Side-chain replacements in a nanobody against an Spx/MgsR family protein

Target, an Spx/MgsR family RNA polymerase-binding regulatory protein from Alteromonadaceae: MTTLYGIKSCDTMKKAMTWLANHNIEYTFFDYKKETISADWLTQMLAEHGLAIVMNKRGTTYRKLDDETKTLLNDEATPVSQVIALLCANSSMIKRPILTHGKRSIVGFKDSDYETFFA

Starting nanobody: EVQLVESGGGLVQPGGSLRLSCAASGRTSGIIKMGWFRQAPGQEREFVALINVVLGSTDYSDSAKGRFTISRDNAKNTVYLQMNSLKPEDTGVYFCAAKSVFEGAIPYWGQGTQVTVSS

Predicted starting complex, target first:
Amino acid sequence: MTTLYGIKSCDTMKKAMTWLANHNIEYTFFDYKKETISADWLTQMLAEHGLAIVMNKRGTTYRKLDDETKTLLNDEATPVSQVIALLCANSSMIKRPILTHGKRSIVGFKDSDYETFFA
Amino acid sequence: EVQLVESGGGLVQPGGSLRLSCAASGRTSGIIKMGWFRQAPGQEREFVALINVVLGSTDYSDSAKGRFTISRDNAKNTVYLQMNSLKPEDTGVYFCAAKSVFEGAIPYWGQGTQVTVSS
């Protein structure tokens, strides 16, 4: 089962969707703006990829966080459960796209990465 | 910042059992998965078992499935590997590994504990 996570209006998302369609890969789309991210799913993404890859620090959602929250997300003493809760509460801060297939996942989109992932 | 200490290795006859322990200390709050790898002489380090310490989900190599069980005690920041039906090919140094959400792809490693399966 393949699921593509993200936001429809992003150019990178469109490239990922086009690649999947061109390769006849069926998928379910999960819209970060319309649906609630599960803590379990996010825990799996953090376990596989780490916070630096999963969290988008370059977008407006991160920039609008108060200083206390930014401090928590950058402090290695912060319990992992609190990191998960903060990202669930601010899901637009999660990188896009993320693609899952069974227990495997990949963050971002490049043609070559998707070719390797589905090979 | 994270120290991992393995224990429980030793000499055992084929068909026997051992229980390995790995205690994590230091800055453990970001640890999200822990696991076991092993290395036989002249071979590369190979995956044995992994546990997500937040979710409790586990994964095993083909050689470990059905014989080995990974488990955790989060209060003690400790994971265990119960190894049953041991074979000579299980001989090697068993290393504990841990991954924090705050670190990139590089896990923390313990010093290893020797397991020898021999009649």

The site comprised a largely helical stretch of the target from D40 to A52 and a helix-and-loop stretch from L72 to V83. Residues are numbered sequentially along each chain, not by an antibody scheme. All structures and outcomes here were computed, not measured. Each candidate was built on the parent sequence, meaning the best design up to that point.

The first candidate carried N52L in CDR2, where the asparagine only grazed target T43 and A47. Benchmarked against the parent sequence, it ranked lower for predicted binding. The leucine merely brushed target Q44, and binder F102 lost contact with target D75, so the added hydrophobicity apparently found nothing to bury against.

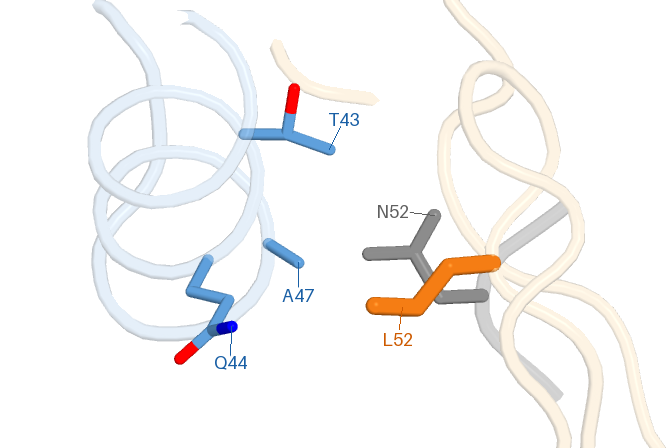
N52L near target T43, Q44 and A47, with the old side chain gray, the new one orange and target residues blue. Dashes in these pictures mark polar contacts in a single prediction; some don't hold up in repeat predictions, and the text doesn't count them.

K33A shortened a CDR1 lysine that rested on target A47 and hydrogen-bonded to its backbone. The replacement preserved predicted binding, and the parent sequence stayed. Alanine made no steady contact, suggesting that the lysine contributed little in this background.

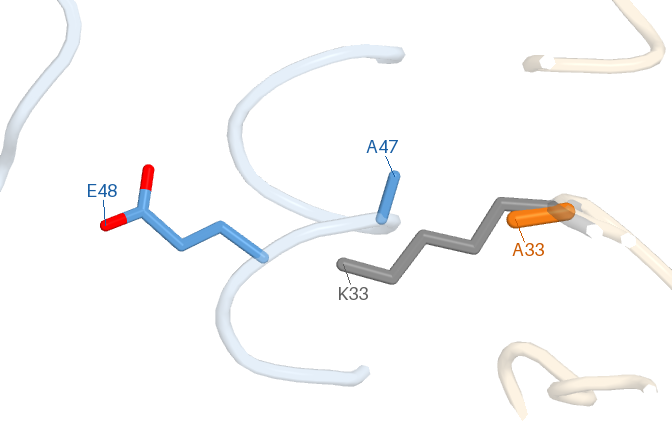
K33A with target A47 and E48.

V101F changed a CDR3 valine that lay against target L46 and V80 and made a backbone hydrogen bond with target L51. The target was predicted to find this candidate a looser partner. No reliable complex emerged, perhaps because the ring was hard to fit where valine had sat.

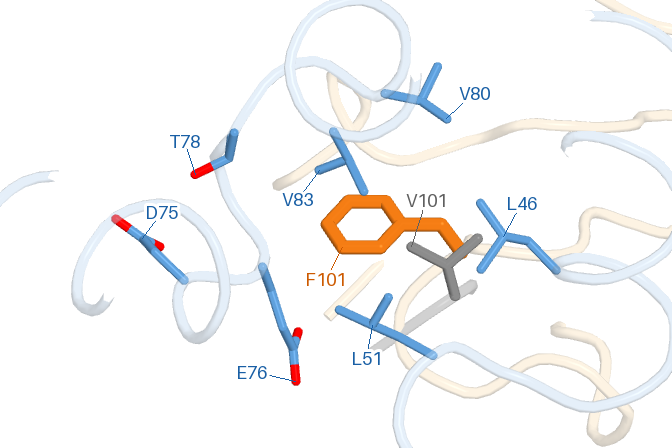
V101F among target L46, L51, V80 and V83.

G30L+E103M replaced a CDR1 glycine that skirted target E76, T78 and V80, and a CDR3 glutamate close to the like charge of target E76. The pair ranked far below the parent sequence for predicted binding. Its placement on the target was uncertain. Crowding at position 30 was plausible, but the replacements were not tested separately.

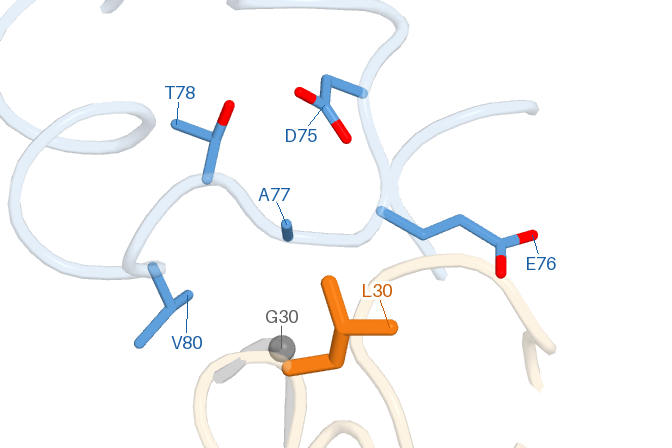
G30L beside the target segment from D75 to V80.

L55Y altered a CDR2 leucine nestled against target D40, T43 and Q44. In the model, this loosened binding. Tyrosine touched target A39 instead, and although binder V101 gained packing with target L51, binder S29, I32 and F102 each lost contacts. The larger ring seemed to shift the whole nanobody.

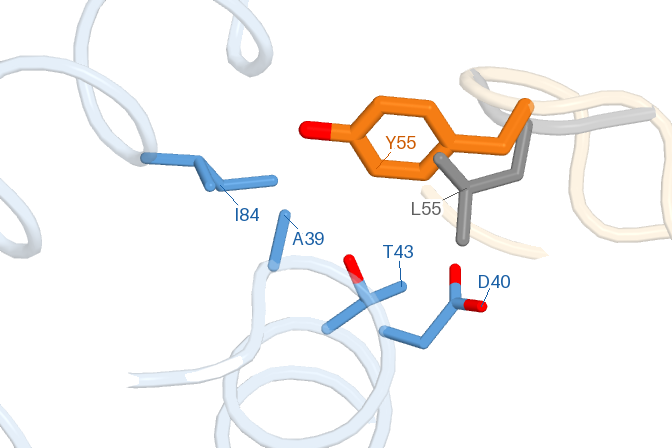
L55Y near target A39, D40 and T43, with the old binder laid onto the new pose.

I32N exchanged a CDR1 isoleucine that pressed against target T43, L46, A47 and V80. The target was expected to find this a far looser partner. The model could not settle on a pose, probably because a polar amide was a poor match for this largely hydrophobic patch.

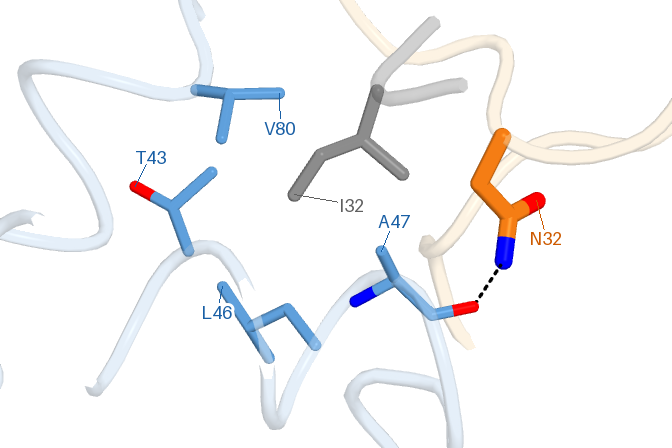
I32N facing target T43, L46, A47 and V80.

G30S added a small side chain to the glycine that lay lightly against target E76, T78 and V80. This candidate ranked far higher for predicted binding and became the parent sequence. The serine hydrogen-bonded to the backbone of target E76. A hydroxyl was evidently small enough to fit while giving the target loop a polar partner.

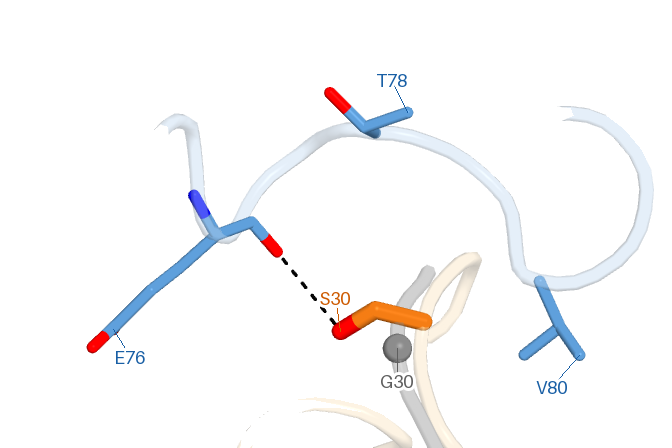
G30S with target E76, T78 and V80.

S29L replaced the neighbouring serine, which hydrogen-bonded to the backbone of target A77, touched P79 and paired backbone to backbone with V80. Predicted binding was essentially preserved, and the parent sequence was kept. Leucine gave up the bond to A77 but retained the other contacts, suggesting that the main chain mattered more here than the hydroxyl.

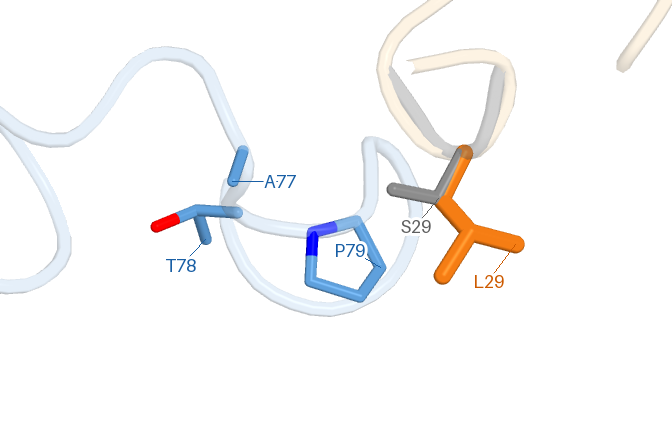
S29L with target A77, T78 and P79.

L55N put an amide in place of the leucine lying on target D40, T43 and Q44. By prediction, the target found it a looser partner. Asparagine formed a hydrogen bond to D40 but lost the packing. An exposed hydrogen bond, which competes with water, probably could not repay that loss.

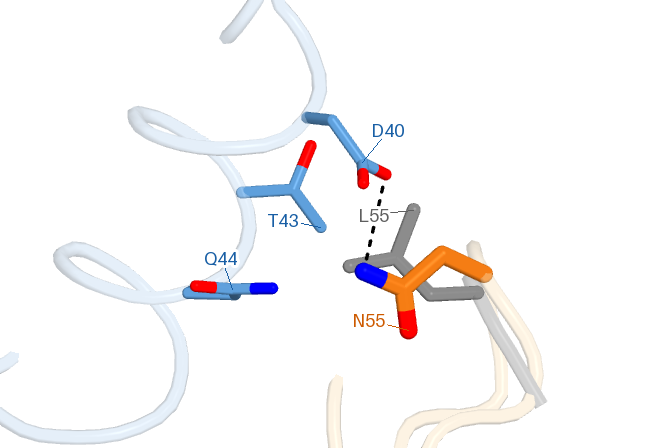
L55N with target D40, T43 and Q44.

L55G+F102N removed the same leucine along with a CDR3 phenylalanine set among target L51, L73, D75, E76, T78 and V83. Against the parent sequence, the candidate ranked far lower for predicted binding. No dependable pose was found. Both replacements stripped away nonpolar surface, and their shares of the loss could not be separated.

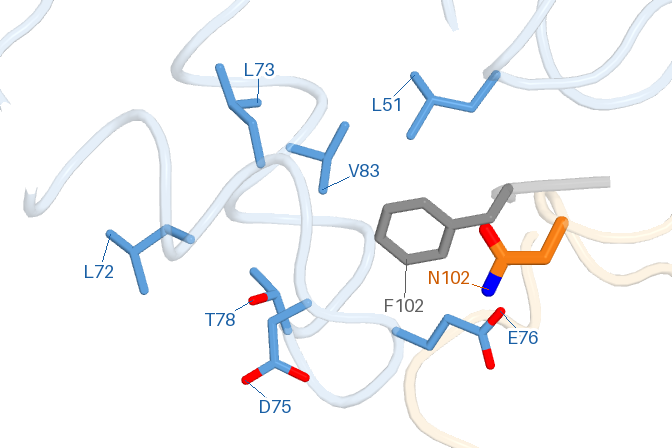
F102N surrounded by target L51, L73, D75, E76, T78 and V83.

S100N+E103S changed a CDR3 serine with no steady contact and the glutamate near target E76. Together they tightened predicted binding, and both passed into the parent sequence. N100 grazed target E76, S103 grazed target H49 and G50, and binder F102 gained backbone hydrogen bonds with target L51 and A52. Relief of charge repulsion may have let the loop settle closer, though neither replacement was tested alone.

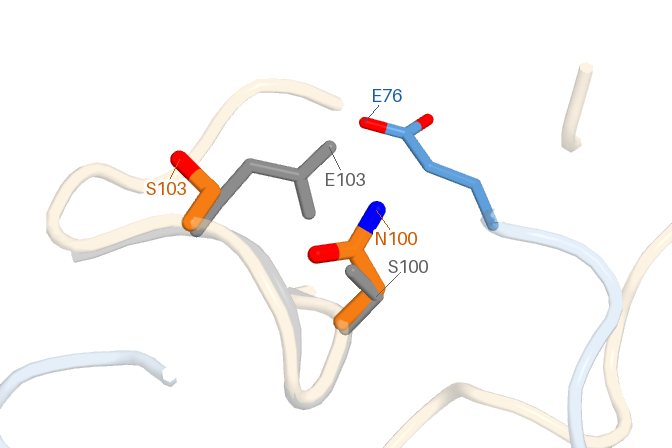
E103S and S100N near target E76.

K33F+S103H replaced the lysine, which now rested on target A47 and formed a salt bridge with E48, and the serine beside target H49 and G50. The target was predicted to find this a far looser partner. F33 hardly reached A47 and could form no salt bridge. H103 packed and hydrogen-bonded with target E76, while binder F102 gained contact with target N74 and T78 but lost its backbone bonds to L51 and A52. Either replacement could have contributed.

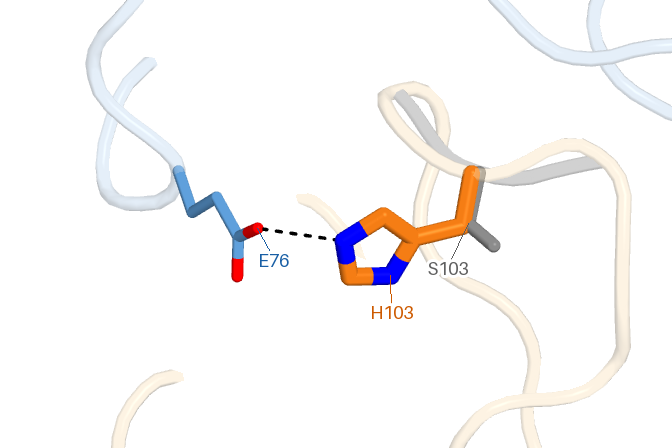
S103H with target E76.

S103R changed only that serine near target H49 and G50. It ranked below the parent sequence for predicted binding. Arginine lay against target E76 without forming a salt bridge. Binder F102 picked up target T78 but again lost its backbone bonds, and binder V101 lost target V83. Larger residues at binder position 103 seemed to pull CDR3 away from its backbone pairing.

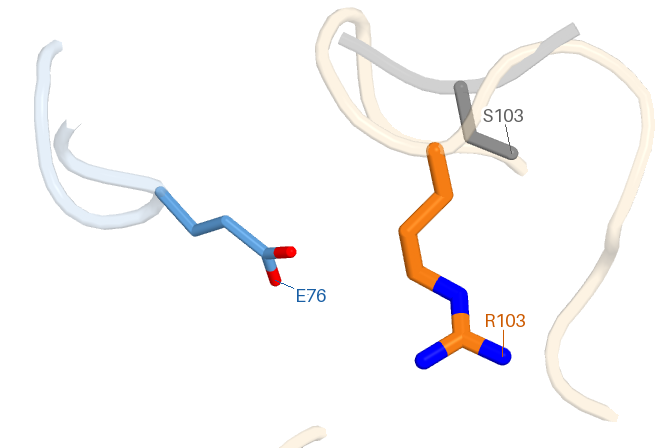
S103R with target E76.

S30Y replaced the serine bonded to the backbone of target E76. This greatly loosened predicted binding, and no trustworthy pose remained. As with the earlier leucine-containing candidate, the likely problem was too much bulk against the target loop.

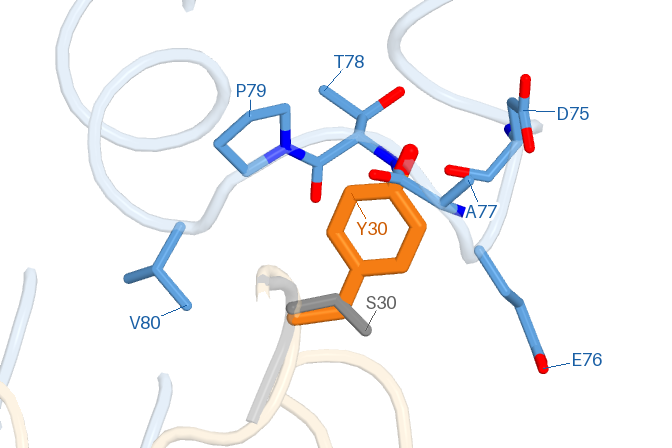
S30Y near target D75 to V80, with the variant laid onto the earlier design's pose.

S29L+F102N altered the serine touching target A77, P79 and V80, and the phenylalanine that paired with the backbone of target L51 and A52 and packed against L51, L73, D75, E76 and V83. The target was expected to find this a far looser partner. L29 kept P79 and V80. N102 bonded to the backbone of D75 and touched E76 but abandoned the hydrophobic residues, and binder K33 lost its salt bridge. Because S29L alone had been neutral in an earlier parent sequence, losing the ring was the likelier cause.

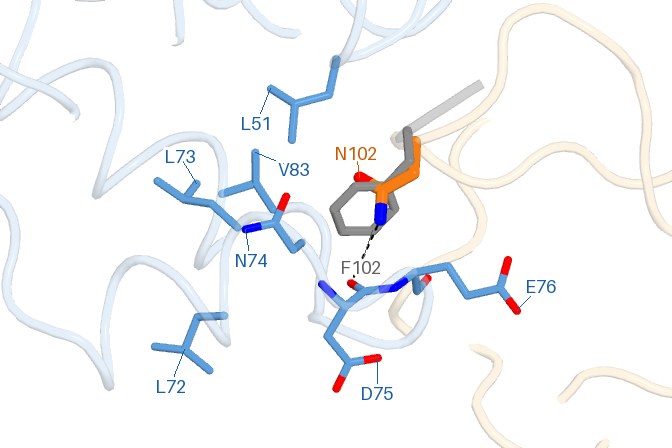
F102N with target L51, L73, D75, E76 and V83.

N52P+V101Y replaced the asparagine grazing target T43 and A47, and the valine held against target L46, V80 and V83 and backbone-bonded to L51. The candidate ranked far lower for predicted binding. P52 barely reached T43. Y101 kept the valine's contacts, added packing with target L51 and T78, and bonded to the backbone of D75 and T78. Elsewhere, however, binder S30 lost its hydrogen bond, K33 its salt bridge and L55 its contact with target D40. The ring may have fitted only at the other loops' expense, or proline may have distorted CDR2.

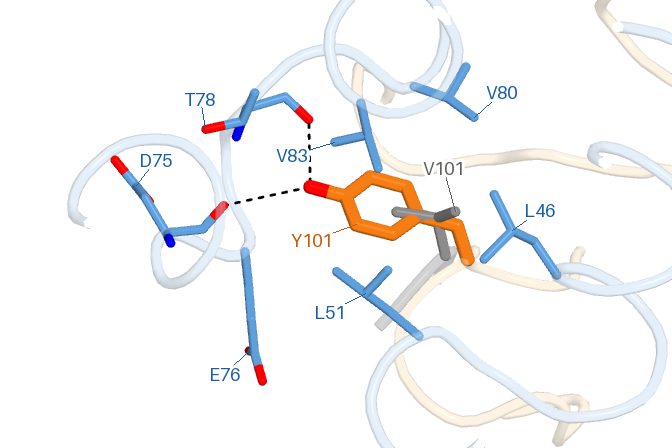
V101Y among target L46, L51, D75, T78, V80 and V83.

P107R replaced a CDR3 proline that had no steady contact with the target. It tightened predicted binding and was carried forward. The arginine formed a salt bridge with target E76, which apparently outweighed the loss of a hydrogen bond from binder K99 to the backbone of target E48. From here, unlike from binder position 103, a positive charge seemed able to reach E76 without disturbing the backbone pairing.

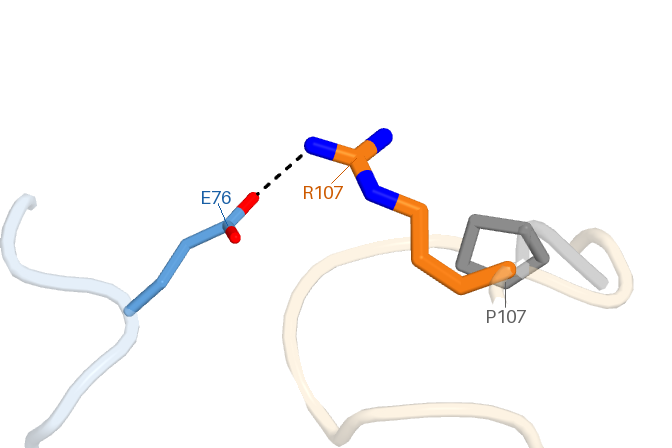
P107R with target E76.

The best design overall was G30S+S100N+E103S+P107R, which ranked far above the starting nanobody for predicted binding and had a confidently modelled interface.

Final nanobody: EVQLVESGGGLVQPGGSLRLSCAASGRTSSIIKMGWFRQAPGQEREFVALINVVLGSTDYSDSAKGRFTISRDNAKNTVYLQMNSLKPEDTGVYFCAAKNVFSGAIRYWGQGTQVTVSS

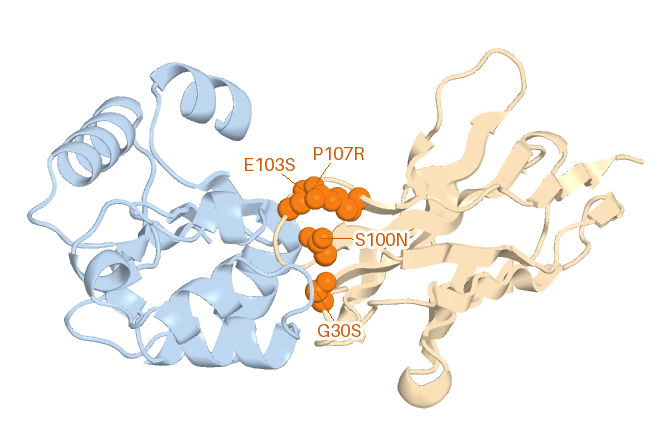
The final complex, with the target pale blue, the binder pale orange and side chains that differ from the start as orange spheres.

For this target, the predictions favored a hydrophobic core held in place by backbone hydrogen bonds. Binder I32 and V101 supplied branched aliphatic side chains for target L46 and V80, F102 an aromatic ring for target L51, L73 and V83, and L55 a leucine-sized contact with the helix at target D40 to Q44. Around that core, they favored serine at binder position 30, a small neutral residue at 103 (tested together with N100), and arginine at 107 to meet target E76. Position 29 accepted serine or leucine, and K33 could be shortened at the start, though it later formed a salt bridge. The predictions argued against polar replacements at 32, 55 and 102, bulk at 30 and 103, rings at 55 and 101, leucine or possibly proline at 52, and probably a negative charge near target E76. New contacts tended not to help when they came at the cost of established packing or backbone bonds.